# Mutating a minibinder against RsfS

Our target was ribosomal silencing factor RsfS from Bacillota.

Target sequence: MENNREKIETILKACDEKKAYSFSVIDISNISTIADYFIICSVNNERQGEAVADEIINKMSKIGVKLIHKEGYQTKRWILLDYGFAVVHIFHKDERYVYDLEKLWSEGTDIDVEDYGIENWN

Starting minibinder: SPERMRELIEEMEEVGAQPVDPDDDALPQELIGLFLEAEEDVKEGILTEEEMAEIKRAFLRILPRMQENARKEQERRERERQ

The predicted pose of the binder on its target:
């Protein structure tokens, strides 16, 4: 296994520093090749979402992990960052549960984000 | 094959263009199903890894669009109830 723990910790810490919340990490590697993990968080507004995305990109670049693809930068209400091993989902709070991504991928395994040293709140 | 890739992407675009029901996840489930079909085609050698990457990009583009449409429909229904 690659050192996905460091990569996930880096992503979560970037999110936490920008005050994102309601973190969810789902191991979907048994379900689909789209990624090994979905990393999901909520923000209160579009500027915060962009700031979270930019901080993730910055910190991941500093550990040598390049972004493959991004979506949602125009509306900023659901920003997706594709890192291959994971897809990061940054939701405006009002978009987070419209289709409820966690339910769509419910056969995945939830991972307790506090295992990465991040306090999770709603 | 390029033909199989284009067929799958076209089907995904058609699903993504349908009117959405925010109370029913049938359309996003259908989109996921098409993505899983593509994964099987890769295992069977019908699609290359490069073709699969294009299908993934389409999936990640279409799904948020479907959710935005669902949110707009949800807001429309709320206005009509008033």
């Amino acid at each position: 296994m690659e050192n996905n723990r460091e990569k996930i910790e880096t992503i979560l810490k970037a999110c936490d520093e920008k005050k994102a919340y309601s973190f969810s990490v789902i191991d979907i590697s048994n379900i689909s090749t789209i990624a090994d993990y979905f990393i999901i968080c909520s923000v209160n507004n579009e500027r915060q979402g962009e700031a979270v995305a930019d901080e993730i990109i910055n910190k991941m670049s500093k550990i040598g992990v390049k972004l493959i693809h991004k979506e949602g930068y125009q509306t900023k209400r659901w920003i997706l960052l594709d890192y291959g091993f994971a897809v990061v989902h940054i939701f405006h709070k009002d978009e987070r549960y419209v289709y409820d991504l966690e339910k769509l991928w419910s056969e995945g395994t939830d991972i307790d984000v506090e295992d990465y040293g991040i306090e999770n709140w709603n | 094959s390029p033909e199989r890739m284009r067929e799958l992407i076209e089907e995904m675009e058609e699903v993504g263009a349908q009117p959405v029901d925010p109370d029913d996840d049938a359309l996003p489930q259908e989109l996921i199903g098409l993505f899983l079909e593509a994964e099987e085609d890769v295992k069977e050698g019908i699609l290359t890894e490069e073709e699969m990457a294009e299908i993934k990009r389409a999936f990640l583009r279409i799904l948020p669009r479907m959710q935005e449409n669902a949110r707009k429909e949800q807001e429309r229904r709320e206005r009509e109830r008033q």

Every structure here, and every gain, loss or tie, was computed rather than measured.

## E39->Q

We began in the binder's second helix with E39->Q, which was predicted to diminish binding. The glutamate had rested against target loop residues S32 and T33, hydrogen-bonding to both, including the T33 backbone. Glutamine did all the same things. The missing negative charge may have mattered, but the contacts themselves offered no explanation.

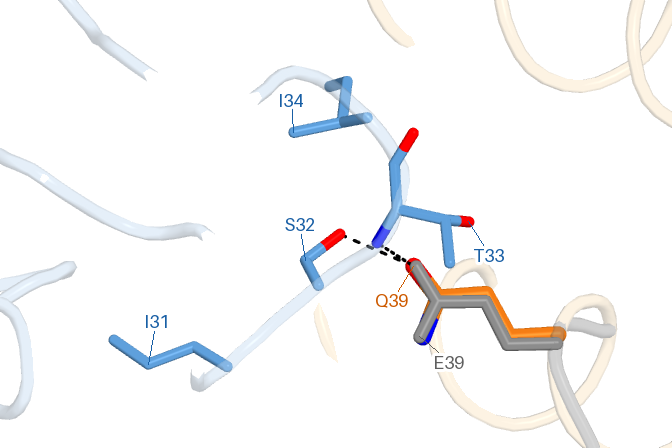
Binder mutation E39->Q, with the old side chain in gray, the new one in orange, and target residues I31, S32, T33 and I34 in blue. Each close-up shows one of several predicted models, with close polar atoms joined by dashes; the description keeps to bonds found in a majority of the models.

## F35->R

One turn back along that helix, F35->R was predicted to destabilize the complex severely. Phenylalanine had made a hydrophobic contact with the target's I34, whereas the mutant could not be placed reliably on RsfS. Arginine perhaps fitted poorly beside that nonpolar side chain, although we had no trustworthy structure to check.

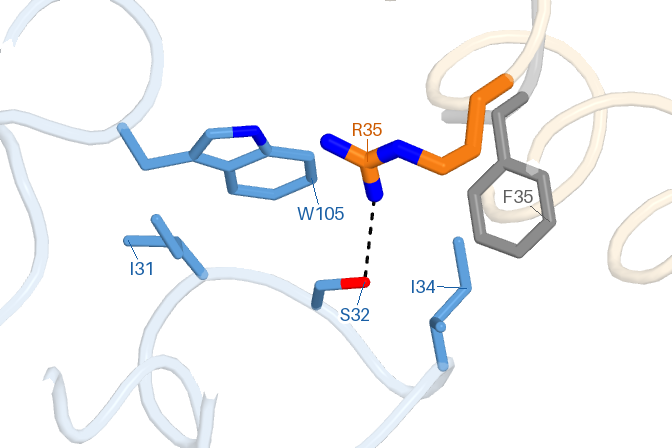
Binder mutation F35->R beside target residues I31, S32, I34 and W105.

## L60->W

In the third helix, L60->W was predicted to boost binding, and this mutant became the incumbent, our best design so far. Leucine had touched the target's L80 and D82. Tryptophan kept L80 and reached I34, F38, V87 and H89, while binder P64 lost touch with L80. The broad indole ring probably covered this largely hydrophobic strand surface more fully than leucine could.

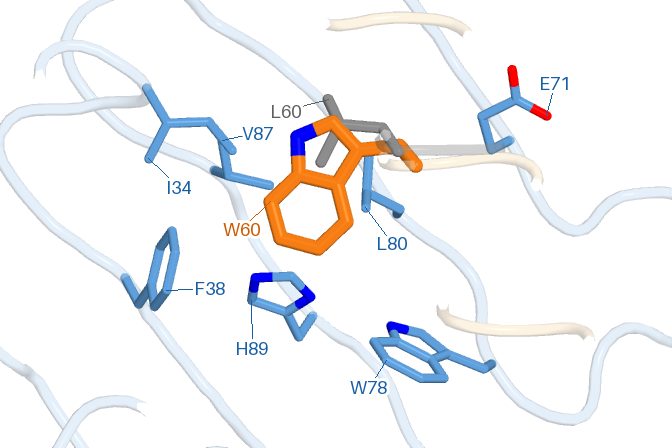
Binder mutation L60->W among target residues including I34, F38, L80, V87 and H89.

## W60->T

At the same position, W60->T sharply diminished predicted binding. Of the target patch that tryptophan had covered, threonine reached only L80. A short, polar side chain presumably left much of that surface unburied, so we kept W60.

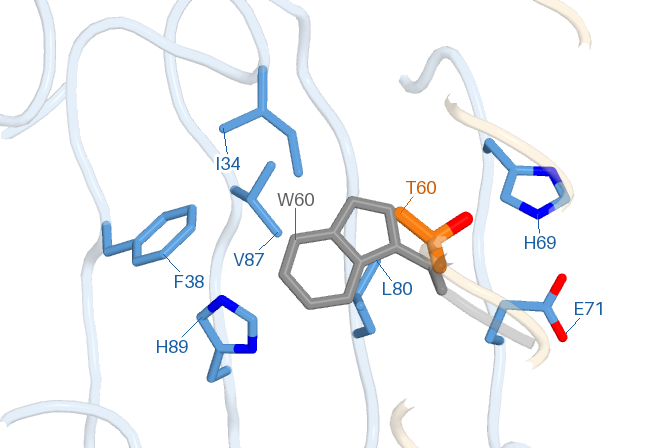
Binder mutation W60->T facing target residues including I34, F38, L80 and H89.

## M66->W

Farther along the third helix, M66->W was predicted to destabilize the complex greatly. Methionine had only grazed the target's Y99. Tryptophan settled against it, but binder Q29 lost its contact with target L104. The bulky ring may have shifted how the helices sat, though this small exchange hardly explained so large a penalty.

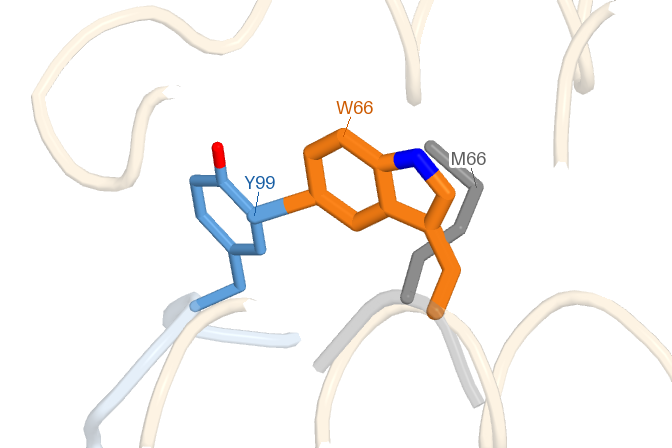
Binder mutation M66->W next to target Y99.

## D25->G

For D25->G, in the second helix, the prediction was diminished binding. Aspartate had leaned on the target's L104, which glycine scarcely reached. Removing the side chain probably cost useful packing, and glycine's flexibility may also have loosened the helix.

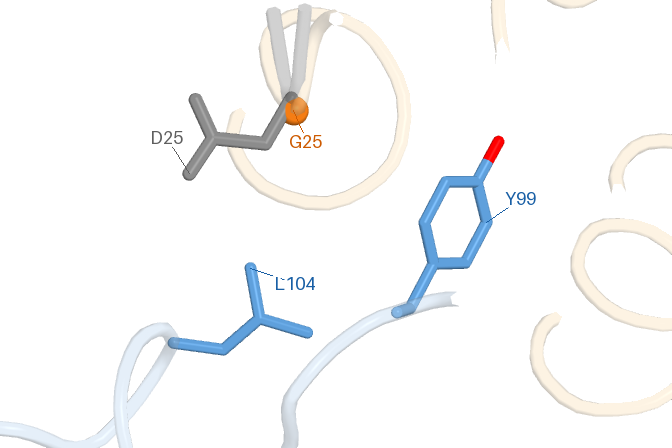
Binder mutation D25->G near target Y99 and L104.

## D25->L and F35->L

Together, D25->L and F35->L were predicted to stabilize the complex, and both joined W60 in the incumbent. L25 retained target L104 and added Y99, plausibly a good nonpolar setting for leucine. L35 met target I34, as phenylalanine had.

The effects spread beyond the second helix. Binder L63 gained contact with target Y99, and the M66 backbone hydrogen-bonded to that tyrosine. Binder K56 moved its hydrogen bond from the target's I34 backbone to that of T33 and lost its salt bridge to D82, while binder Q29 left L104. Neither mutation could take the credit alone.

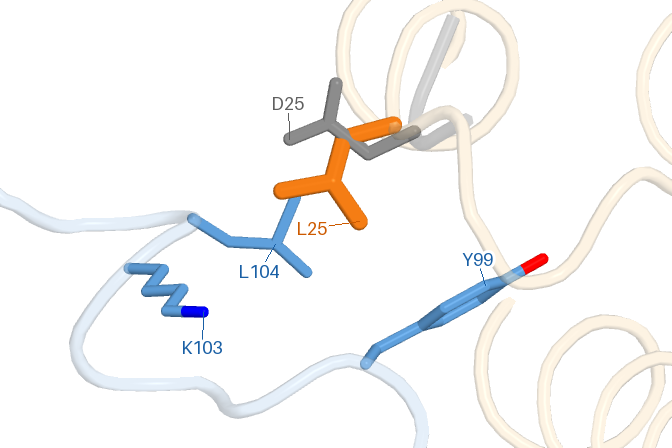
Binder mutation D25->L with target Y99, K103 and L104.

## P28->F and A70->L

Pairing P28->F in the second helix with A70->L in the third was predicted to diminish binding drastically. Proline had nestled against target Y99 and L104, and alanine against Y99. With both enlarged, no dependable arrangement of the complex emerged. Crowding around Y99 was a reasonable guess, but either mutation could have been responsible.

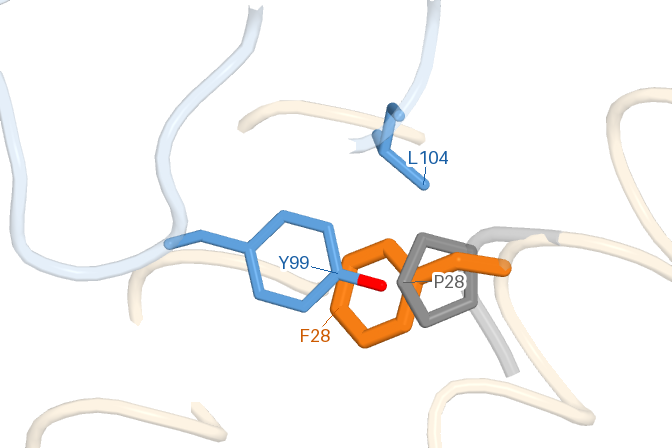
Binder mutation P28->F alongside target Y99 and L104.

## Q67->M

The third-helix mutation Q67->M destabilized the modelled complex. Glutamine had lain against target W78, V98 and Y99 while hydrogen-bonding to E95, including its backbone. Methionine kept W78 and Y99 and traded V98 for F91, but made no such bonds. Binder K56, R57 and L63 also lost their respective contacts with target I34, H69 and Y99. The amide apparently supplied a polar anchor that packing alone did not replace.

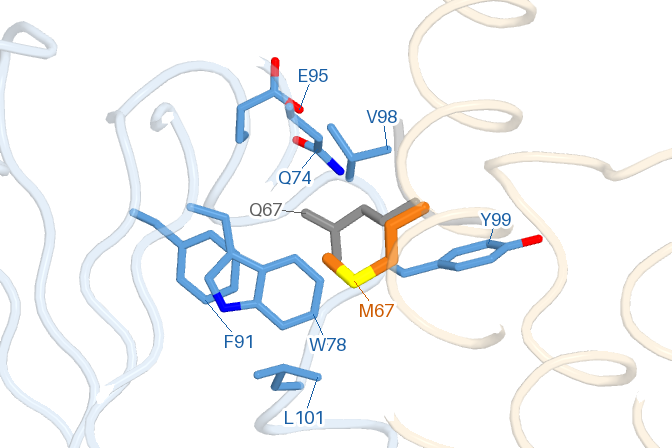
Binder mutation Q67->M amid target residues including W78, F91, E95, V98 and Y99.

## L25->I

Back in the second helix, L25->I was predicted to diminish binding. Leucine had spanned target Y99 and L104, whereas isoleucine contacted K103 and L104. These side chains have the same size and similar hydrophobicity, so shape was the likely difference: branching nearer the backbone may have put the tyrosine out of reach.

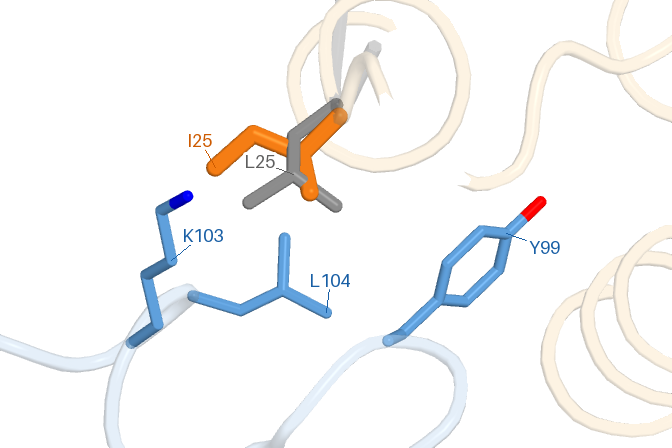
Binder mutation L25->I beside target Y99, K103 and L104.

## P64->M

With P64->M, in the third helix, came a predicted boost in binding, and we carried it forward. In the incumbent, proline had touched only target W78. Methionine extended across E71, W78 and L80, although binder K56 lost its hydrogen bond to the target's T33 backbone. The flexible, uncharged chain seemed to suit these strands, and replacing proline may also have helped the helix.

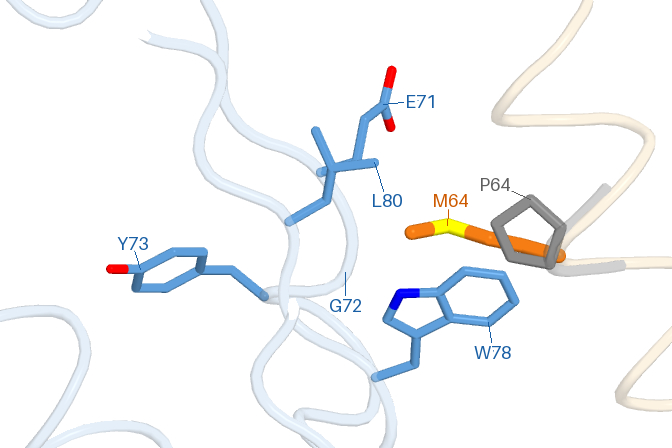
Binder mutation P64->M facing target residues including E71, W78 and L80.

## M64->K

At that same site, M64->K was predicted to destabilize the complex. Lysine still lay against target W78 and L80 and added a hydrogen bond to the W78 backbone. It lost contact with E71, however, despite their opposite charges. Holding an unpaired charge against hydrophobic residues may have cost more than the new bond returned.

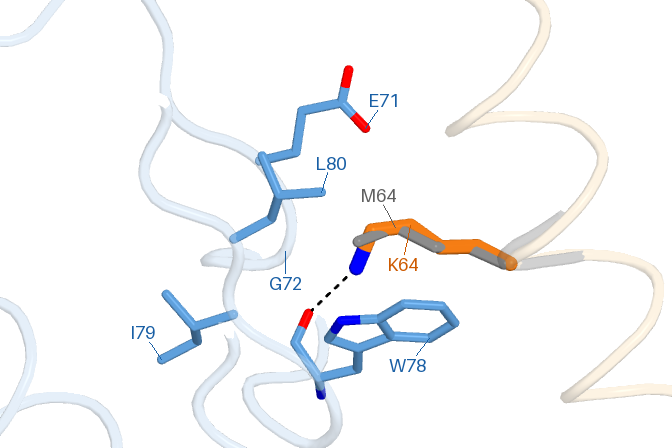
Binder mutation M64->K with target E71, G72, W78, I79 and L80.

## P22->L and M66->W

Combining the loop mutation P22->L with M66->W in the third helix greatly diminished predicted binding. Position 22 stayed peripheral, brushing target V98 before and both V98 and Y99 afterward. M66 had offered Y99 close packing and a backbone hydrogen bond, but tryptophan only skimmed it. Binder L63 and Q67 lost Y99 as well, and L25 lost target L104. Given its earlier showing alone, M66->W was the likelier culprit.

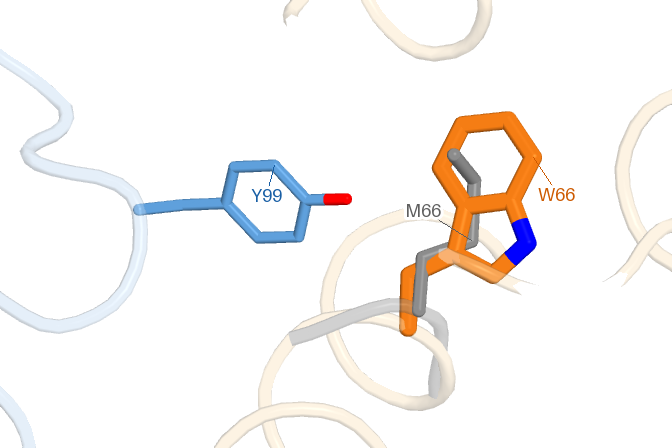
Binder mutation M66->W and the target's Y99.

## R57->K and M64->Q

The third-helix pair R57->K and M64->Q left predicted binding about the same, so the incumbent stayed. Lysine met target H69 just as arginine had. Glutamine gave up target E71 and L80 but remained against W78 and hydrogen-bonded to its backbone. That bond, made without bringing in a charge, may have offset the lost packing, though the pairing left each mutation's effect uncertain.

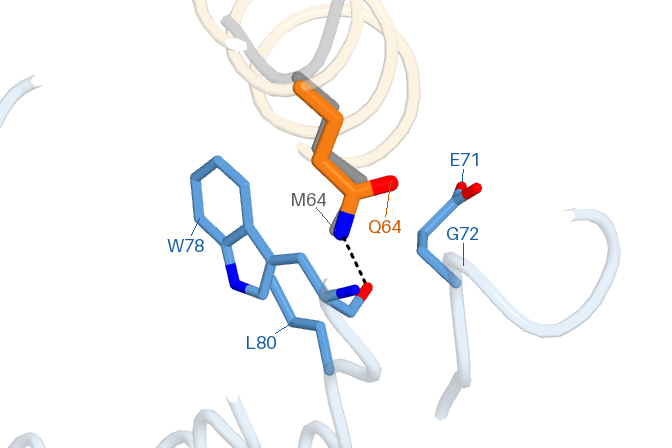
Binder mutation M64->Q near target E71, G72, W78 and L80.

## L35->K and K56->V

Predicted stability was essentially unchanged by L35->K in the second helix with K56->V in the third, and neither was kept. Both old side chains had pressed against target I34. The new lysine only brushed S32 and I34, and the valine I34 and D82.

Their neighbors adjusted. Binder L36 shifted from target S32 to I31, and binder E39 moved its packing from T33 to I34. Binder F59 lost I34, while W60 gained target W105. These exchanges may simply have balanced out.

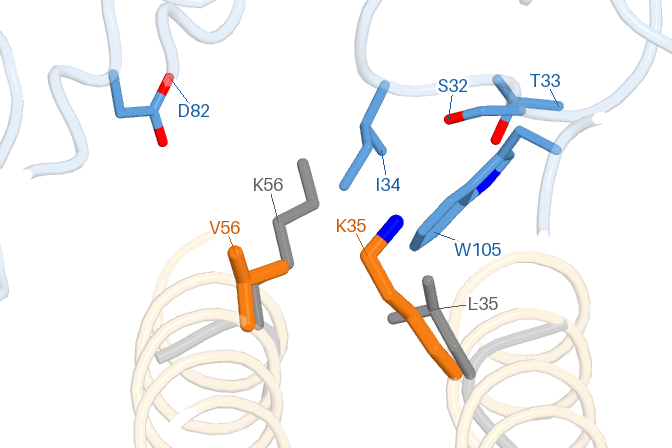
Binder mutations L35->K and K56->V with target S32, T33, I34, D82 and W105.

## L36->N

The second-helix mutation L36->N was predicted to have little effect on binding, and we retained leucine. It had touched target S32, whereas asparagine found no lasting partner. Meanwhile, binder W60 picked up target W105. The leucine's contact therefore looked dispensable, or at least easy to compensate for.

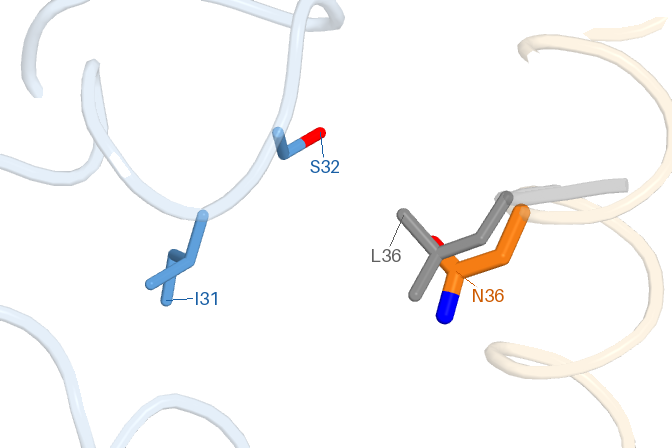
Binder mutation L36->N beside target I31 and S32.

## K56->E and W60->K

In the third helix, K56->E with W60->K was predicted to destabilize the complex strongly. Position 56 kept its contact with target I34. Tryptophan had covered target I34, F38, W78, L80 and H89, of which lysine retained just I34 and L80, while forming a salt bridge to D82. As with threonine, losing the ring's coverage probably did much of the damage, and the new ion pair did not rescue it.

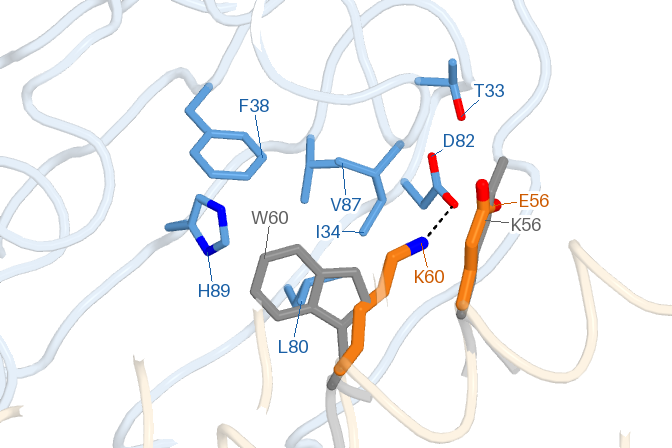
Binder mutations K56->E and W60->K among target residues including I34, F38, L80, D82 and H89.

## I32->V and M64->W

Predicted binding diminished steeply with I32->V in the second helix and M64->W in the third. Valine preserved isoleucine's contacts with target L104 and W105. Tryptophan kept target W78 but lost E71 and L80, and binder L25 and L63 parted from target L104 and Y99, respectively. The rigid ring may have displaced the binder, though looser packing by the smaller valine could also have contributed.

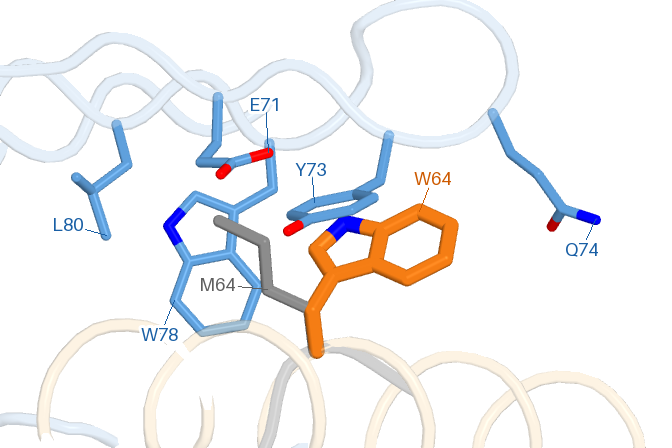
Binder mutation M64->W with target E71, Y73, Q74, W78 and L80.

## E39->F and F59->R

The mutant carrying E39->F in the second helix and F59->R in the third was predicted to form a far less stable complex. Glutamate had hydrogen-bonded to target S32 and T33, and phenylalanine had sat against I34 and W105. The mutant's placement was too uncertain to reveal new contacts. Removing a polar anchor while charging a hydrophobic site plausibly hurt, but we could not separate the effects.

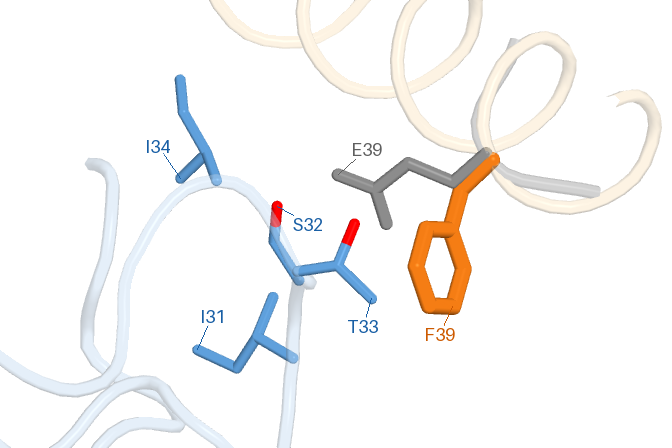
Binder mutation E39->F, overlaid on the incumbent's pose, with target I31, S32, T33 and I34.

## The design with D25->L, F35->L, L60->W and P64->M

The overall best design carried these four mutations. It was predicted to bind far better than the starting minibinder, and its interface was modelled with confidence.

Final sequence: SPERMRELIEEMEEVGAQPVDPDDLALPQELIGLLLEAEEDVKEGILTEEEMAEIKRAFWRILMRMQENARKEQERRERERQ

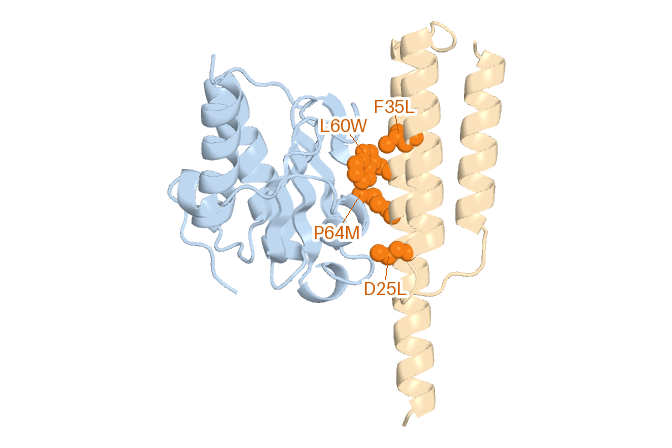
The whole final complex, with RsfS in pale blue, the binder in pale orange, and side chains that differ from the start as orange spheres.

So what did RsfS want from a binder? Most clearly, the predictions favored a large aromatic residue at binder position 60, where tryptophan covered target I34, F38, W78, L80 and H89. Nearby, binder position 64 favored a flexible, uncharged side chain against W78: methionine, or possibly glutamine.

Around target Y99, L104 and W105, the favored arrangement had leucine at binder position 25, supported by the original P28, I32, F59, L63, M66 and A70. Polar anchors flanked this packing, with binder E39 bonding to the target's S32 and T33, and binder Q67 to the E95 backbone. Binder R71 also formed a salt bridge with E95, but was never varied. Binder positions 35, 36, 56 and 57 tolerated some change, mostly tested in pairs.

The predictions argued against arginine at binder position 35, glycine or isoleucine at 25, glutamine at 39, threonine at 60, lysine at 64, tryptophan at 66 and methionine at 67. Paired mutations also cast doubt on extra bulk at 28, 64 and 70, and on positive charge at 59 and 60. Overall, they favored adding hydrophobic surface where its shape appeared to fit, while leaving the polar anchors intact.